User: The target is an SDR family NAD(P)-dependent oxidoreductase from Paenibacillus: MKNKVVIVTGAGTGLGKAVAIKLAEEGAQVVLVGRRKEKLQDVAQIIKNSGGQSLIIPADITDQDDVQRLRDQVLEQTGRIDVLINNAQGVQVRTSPFMI

The starting antibody Fv, numbered sequentially along each chain, is: VH: EVQLVESGPALVKPTQTLTLTCSFSGFSLSDSGVRVSWIRQPPGKALEWLALIAPSDDGDYITYSSSLKTRLTISKDTSKSQVVLTMTNMDPVDTATYYCARLGDVSTGSFGAFDLWGRGTLVTVSS VL: QPVLTQPPSASGTPGQRVTISCSGSSSDIGLFYVSWYQQVPGTAPKLLIYGDDNRPSGVPDRFSGSKSATSASLAISGLQSEDEADYYCAAPPYSSGSATVFGGGTKLTVL

This is the structural model for those sequences.
Amino acid sequence: MKNKVVIVTGAGTGLGKAVAIKLAEEGAQVVLVGRRKEKLQDVAQIIKNSGGQSLIIPADITDQDDVQRLRDQVLEQTGRIDVLINNAQGVQVRTSPFMI
Amino acid sequence: EVQLVESGPALVKPTQTLTLTCSFSGFSLSDSGVRVSWIRQPPGKALEWLALIAPSDDGDYITYSSSLKTRLTISKDTSKSQVVLTMTNMDPVDTATYYCARLGDVSTGSFGAFDLWGRGTLVTVSS
Amino acid sequence: QPVLTQPPSASGTPGQRVTISCSGSSSDIGLFYVSWYQQVPGTAPKLLIYGDDNRPSGVPDRFSGSKSATSASLAISGLQSEDEADYYCAAPPYSSGSATVFGGGTKLTVL
């Protein structure tokens, strides 16, 4: 996963949190997505403490405007989207940029 | 050595269109995923971000300062290792030093930051 | 639009520690990576700090960055006359549609 940009939804708790931390350990730039920014900040601190990289984007993935904003923000910050792990709507893995 | 160099006119008349070119040496735009912004600085004033061009799945991802977006166009020519900014309807308040800068990525470790800057080019808009 | 607020000036004497703050107009600065730039008059800006607290190769370790939920800080320890410059913070304020916003800058004078 080194130098891959991976979006993880529902990343603040549970499975999403565990997946995000593991991917960061494998060298991915992990984009932490969820509605509760404080939970995402906790996960980001864990990743930072382990020498990993993450980016926090609070968003409601059921809202199309939020999804568009999320895509734009990831592209602006990192320049790419390699993997989407959609944990918030059930676990789904995609290997291409998230499109509306 | 990796370098960015801005080029364009030093003097522009009001209402004219400014065209600035950012030229890259020591690396290529064609396959590196390089992200480039234009940033300006009026004499004695703060830095102001103008535009970003970055690679995307379906061409280029482009975004502009919201206050200036109707006047700005950014493009790139990977065969020439160049990024071009066009700014329409120039006014004396647009007098500034114009910089191009590289936005770092995950491979450089400086992602989200401008880790390489051109020396800048002063553009004066006459009365 | 989010605004990054910096003090317009700061000063210190050689050997002192000086801190320059950067606060957002919203409480969300803690969600974004902050970068810091040094600009010696007449020259282009130079990256000092990225990702809140990382130094690029070639930046002396007397420069350090930190960030809380509400503000970011650049600290310069062992102040030297060559540190006299303008200093800018930057962050990506997504609510405005701009990819990056710069703070207003801080002019550091070394007495």

Advisor: All structures and binding effects here are computed predictions, not measurements.

User: What do VH Phe111→Tyr and VL Gly30→Gln do?

Advisor: VH Phe111 in CDR-H3 rests against target Gln29, and VL Gly30 in CDR-L1 grazes target Gln41. The predicted effect is negative. No reliable binding arrangement emerges, so contacts cannot explain why.

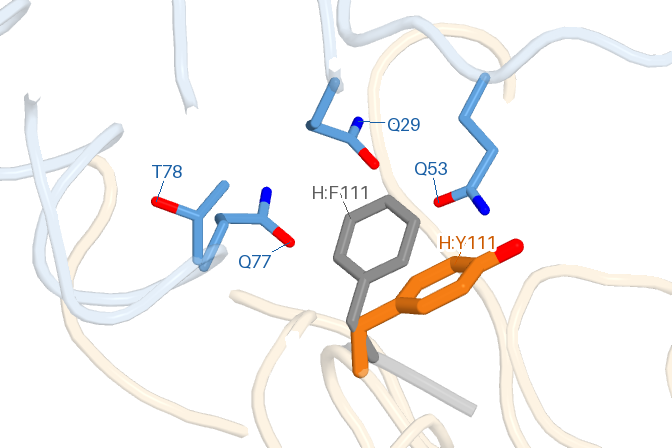
VH Phe111→Tyr is shown near target Gln29 and Gln53, with the old side chain gray, the new one orange and target residues blue. These views use one predicted model apiece and draw its polar contacts as dashes; the discussion ignores those that don't recur across predictions.

User: What about VL Pro92→Val and Tyr94→Val?

Advisor: In CDR-L3, Pro92 lies against target Gln77 and Tyr94 brushes target Gln73. The pair is predicted to destabilize the complex. The variant cannot be placed confidently; losing the rigid proline may loosen the loop.

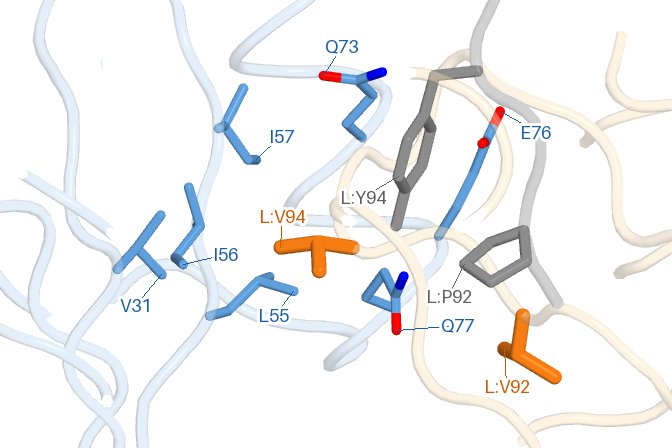
VL Pro92→Val and Tyr94→Val are overlaid on the parent pose near target Gln73, Glu76 and Gln77.

User: And VL Tyr94→Val with VH Gly33→Tyr?

Advisor: VL Tyr94 lightly touches target Gln73, while VH Gly33 in CDR-H1 has no steady partner. The predicted effect is negative, so the parent sequence stays. Placement is again uncertain, casting suspicion on the shared valine without isolating it.

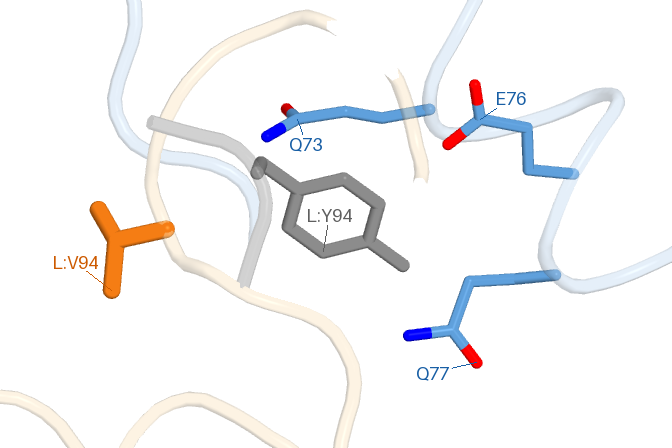
VL Tyr94→Val is overlaid on the parent pose beside target Gln73, Glu76 and Gln77.

User: How do VL Leu31→Ile and Asp52→Asn fare?

Advisor: Leu31 in CDR-L1 contacts target Gln41, Ile56 and Pro58, and Asp52 in CDR-L2 skims target Lys48. The predicted effect is about neutral, and neither is kept. VL Ile31 retains target Ile56 and Pro58, while VL Asn52 has no lasting contact. Similar hydrophobic bulk probably preserves the fit.

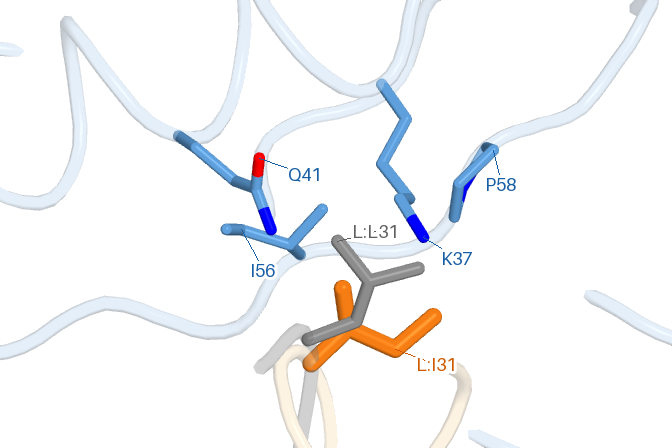
VL Leu31→Ile appears with target Lys37, Gln41, Ile56 and Pro58.

User: What happens with VH Leu52→Val and VL Asp53→Glu?

Advisor: VH Leu52 in CDR-H2 sits against target Glu76, and VL Asp53 in CDR-L2 forms a salt bridge with target Lys48. These mutations are predicted to destabilize the complex. There is no dependable pose to inspect, but both preserve chemical character, so side-chain length may matter.

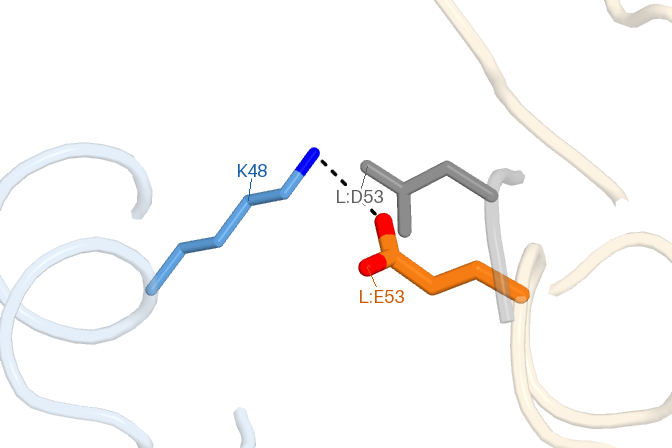
VL Asp53→Glu is drawn beside target Lys48.

User: What about VL Leu31→Val and Ala99→Asn?

Advisor: Leu31 meets target Gln41, Ile56 and Pro58, while Ala99 in CDR-L3 meets target Glu76. The predicted effect is negative. The binding geometry is unresolved, leaving the cause unclear.

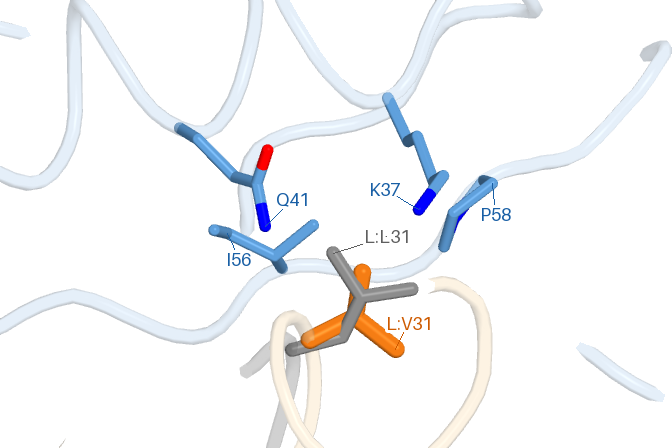
VL Leu31→Val is shown among target Lys37, Gln41, Ile56 and Pro58.

User: And VH Ala54→Leu with Phe111→Trp?

Advisor: Ala54 in CDR-H2 has no steady contact, and Phe111 leans on target Gln29. This variant is predicted to stabilize the complex and becomes the parent sequence. VH Leu54 reaches target Leu75 and VH Trp111 keeps target Gln29, although VL Tyr33 stops packing against target Ser54. The larger hydrophobic side chains plausibly fill more of the interface, though neither earns the credit alone.

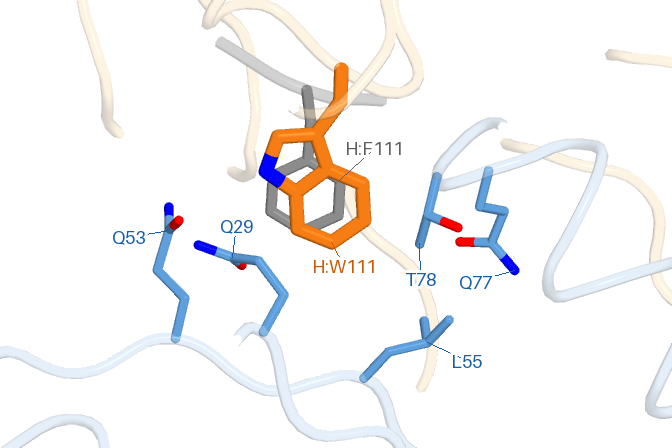
VH Phe111→Trp appears with target Gln29, Gln53, Leu55, Gln77 and Thr78.

User: What do VH Asp57→Tyr and VL Gly30→Thr do?

Advisor: VH Asp57 in CDR-H2 grazes target Arg71, Ser96 and Pro97, while VL Gly30 now lacks a steady partner. The predicted effect is positive, and both are carried forward.

VH Tyr57 settles against target Pro97, and VL Thr30 makes no lasting contact. Elsewhere, VL Tyr33 gains a backbone hydrogen bond to target Gln77, and VH Arg35 nears the like-charged target Arg80. Aromatic rings pair well with proline, which may contribute to the gain.

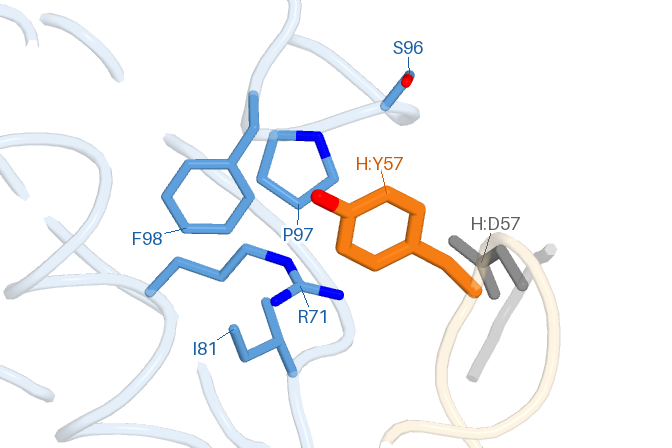
VH Asp57→Tyr is shown near target Arg71, Ser96 and Pro97, with the old binder laid onto the new pose.

User: How about VH Gly112→Ser and VL Tyr33→Thr?

Advisor: VH Gly112 in CDR-H3 brushes target Gln77. VL Tyr33 in CDR-L1 contacts target Leu55 and has that backbone bond to Gln77. The predicted effect is strongly negative.

VH Ser112 hydrogen-bonds to the backbone of target Gln77, but VL Thr33 hardly reaches target Leu55, and the salt bridge from VH Asp58 to target Arg71 disappears. The new bond apparently cannot offset such losses.

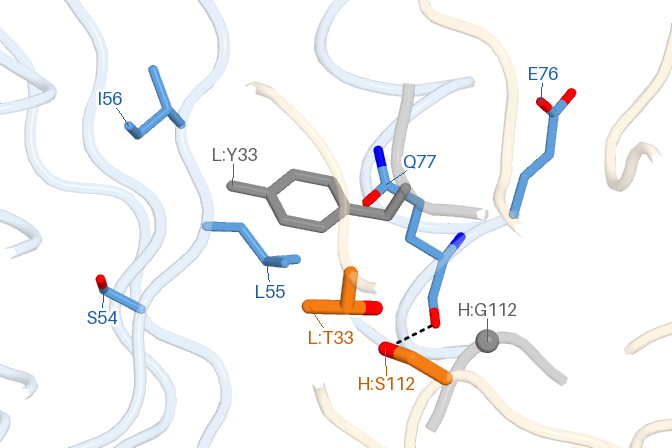
VH Gly112→Ser and VL Tyr33→Thr are drawn with target Ser54, Leu55 and Gln77.

User: What follows from VH Pro55→Ile and Tyr57→Asp?

Advisor: In CDR-H2, Pro55 has no steady partner and Tyr57 rests on target Pro97. The pair is predicted to destabilize the complex. Neither new residue holds a contact, the pose shifts, and VH Asp58 loses its bridge to target Arg71. Removing the aromatic ring or relaxing the loop could be responsible.

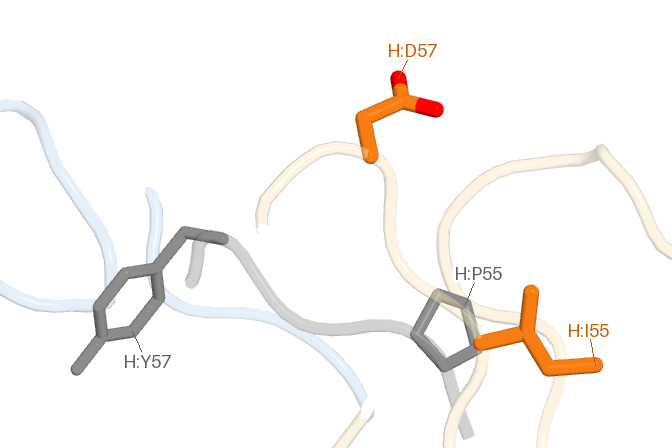
VH Pro55→Ile and Tyr57→Asp are shown with the old binder laid onto the new pose.

User: And VH Tyr57→Pro with Trp111→Ala?

Advisor: Tyr57 contacts target Pro97, while Trp111 lies against target Gln29 and hydrogen-bonds to target Gln53. This variant is predicted to destabilize the complex greatly. VH Pro57 finds target Phe98, but VH Ala111 only skims target Gln77 and Thr78. A methyl group probably leaves much of the tryptophan's space empty.

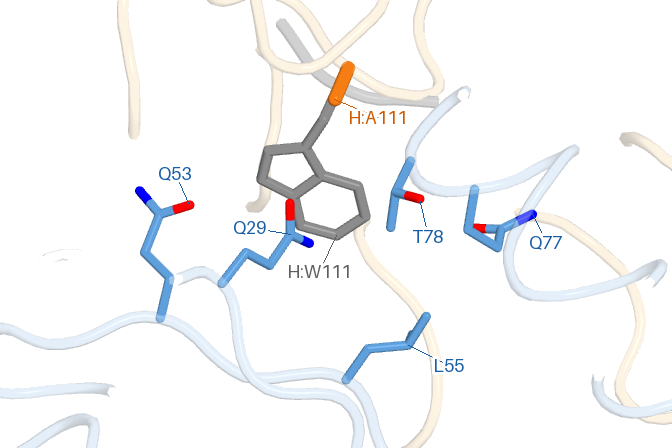
VH Trp111→Ala appears among target Gln29, Gln53, Leu55, Gln77 and Thr78.

User: What about VH Gly104→Ser and VL Gly97→Asp?

Advisor: VH Gly104 in CDR-H3 just reaches target Thr78, and VL Gly97 in CDR-L3 grazes target Glu76. Here the predicted effect is negative. The serine keeps its faint contact and the aspartate has no steady one, which explains little. The loops may need glycine's flexibility.

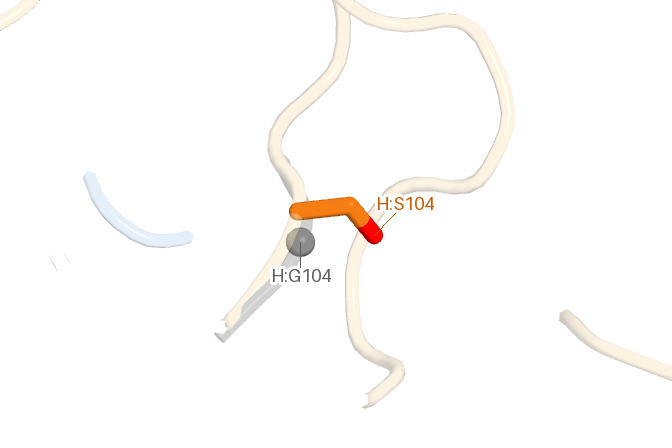
VH Gly104→Ser is shown with no target residue close enough to draw.

User: How do VL Leu31→Val and Asp53→Gln fare?

Advisor: Leu31 now contacts target Lys37 and Pro58, and Asp53 pairs with target Lys48. The predicted effect is sharply negative. VL Val31 keeps its partners and adds target Ile56, but VL Gln53 offers the lysine only a hydrogen bond. VH Asp105 also loses a salt bridge to target Arg80, so weaker charge pairing is a plausible cause.

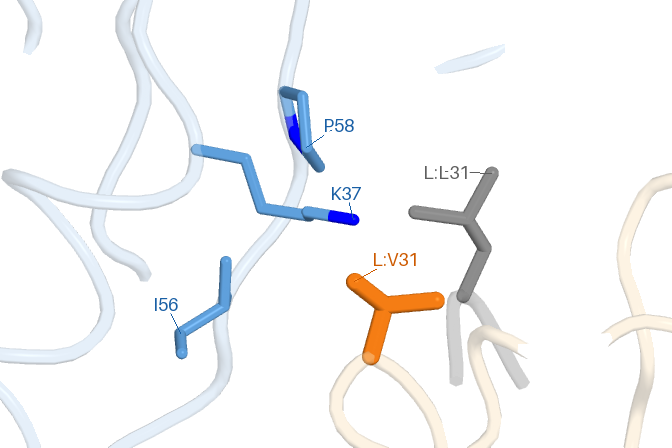
VL Leu31→Val is drawn beside target Lys37, Ile56 and Pro58.

User: What happens with VH Trp111→Gly and VL Tyr94→Val?

Advisor: VH Trp111 engages target Gln29 and Gln53, and VL Tyr94 now rests against target Gln73. Together the mutations are predicted to destabilize the complex severely. No trustworthy pose emerges, perhaps because both aromatic surfaces are gone.

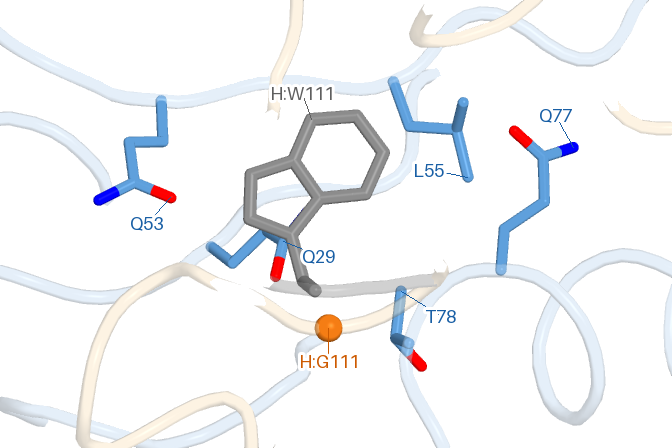
VH Trp111→Gly is shown with target Gln29, Gln53, Leu55, Gln77 and Thr78.

User: And VH Arg35→His with Tyr61→Trp?

Advisor: Arg35 in CDR-H1 hydrogen-bonds to the backbone of target Gly79, near target Arg80. Tyr61 in CDR-H2 lies along target Asp72, Leu75 and Glu76, hydrogen-bonding to both acids. The predicted effect is strongly negative. Placement is uncertain, but histidine's shorter reach and the loss of tyrosine's hydroxyl could break those bonds.

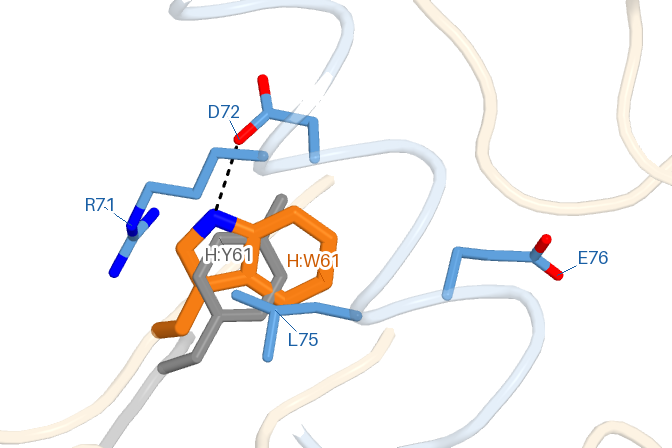
VH Tyr61→Trp appears near target Arg71, Asp72, Leu75 and Glu76.

User: What do VL Thr30→Val and Gly97→Gln do?

Advisor: Thr30 has no steady partner, and Gly97 brushes target Glu76. The mutations are predicted to destabilize the complex. Neither new residue holds a contact, while VH Trp111 stops packing against target Gln29 and VL Asp28 loses its salt bridge to target Lys37. That suggests an indirect effect through loop shape.

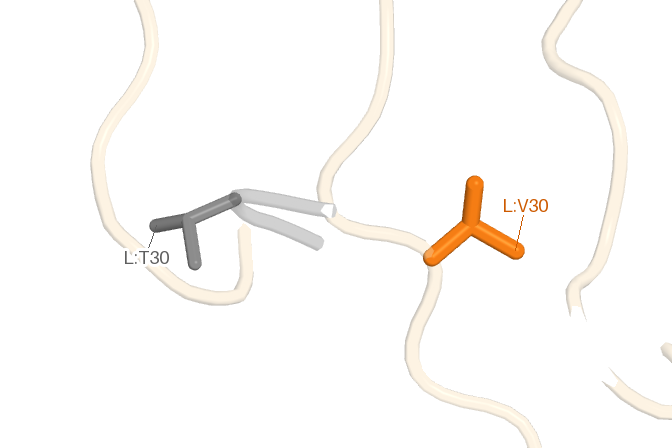
VL Thr30→Val is shown with the old binder laid onto the new pose.

User: How about VH Tyr61→Arg and Asp105→Ser?

Advisor: Tyr61 touches target Leu75 and hydrogen-bonds to target Asp72 and Glu76. Asp105 in CDR-H3 contacts target Gly79 and forms a salt bridge with target Arg80. The predicted effect is positive, making this the parent sequence.

VH Arg61 forms salt bridges with both acids, while VH Ser105 only grazes target Thr78 and Gly79. The pose shifts, and VH Arg35 leaves target Gly79 and Arg80 to bond with the backbone of target Leu75 and Glu76. Better charge matching probably helps, although the mutations' effects cannot be separated.

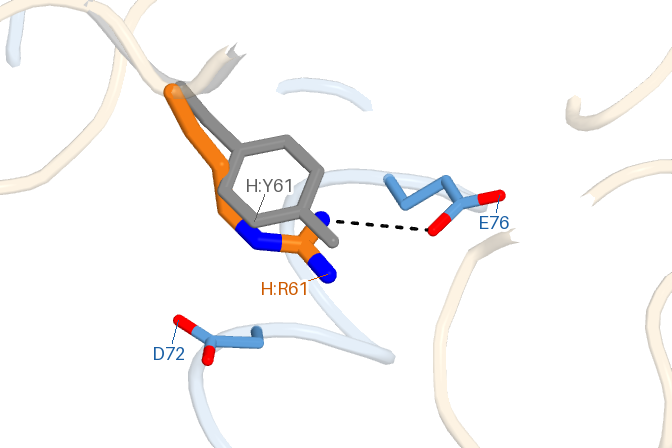
VH Tyr61→Arg is drawn with target Asp72 and Glu76, with the old binder laid onto the new pose.

User: Which design is best overall, and what does this target want from a binder?

Advisor: That last variant is best, with far better predicted binding than the start. It carries VH Ala54→Leu, Asp57→Tyr, Tyr61→Arg, Asp105→Ser and Phe111→Trp, plus VL Gly30→Thr: VH: EVQLVESGPALVKPTQTLTLTCSFSGFSLSDSGVRVSWIRQPPGKALEWLALILPSYDGDRITYSSSLKTRLTISKDTSKSQVVLTMTNMDPVDTATYYCARLGSVSTGSWGAFDLWGRGTLVTVSS VL: QPVLTQPPSASGTPGQRVTISCSGSSSDITLFYVSWYQQVPGTAPKLLIYGDDNRPSGVPDRFSGSKSATSASLAISGLQSEDEADYYCAAPPYSSGSATVFGGGTKLTVL

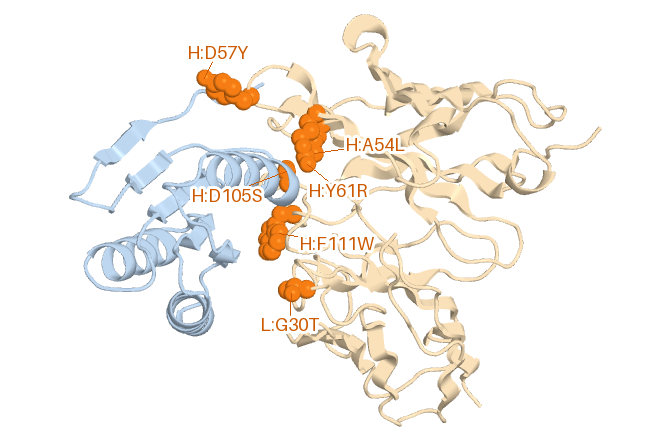
The final complex shows the target in pale blue and the binder in pale orange, with side chains that differ from the start as orange spheres.

The predictions favor matching charges on the target's helices: positive VH Arg61 for target Asp72 and Glu76, and acidic VL Asp53 for target Lys48. VH Asp31 also pairs with target Arg80, while the long VH Arg35 donates hydrogen bonds to the target backbone.

They also favor aromatic and hydrophobic bulk. In the confidently modelled final complex, VH Trp111 covers target Leu55 and Gln77, VH Tyr57 meets target Arg71, and VH Leu54 meets target Glu76. VH Val106 nestles among target Asn3, Val5 and Gln29, and VL Phe32, Tyr33 and Tyr94 contact target Ile57, Leu55 and Pro58, respectively.

The predictions disfavor small side chains at VH 57 and 111 or VL 33 and 94, valine at VL 31, and replacing VH Arg35, VL Asp53 or the glycines at VH 104, VH 112 and VL 97. Because the mutations all come in pairs, each single-position preference remains an inference.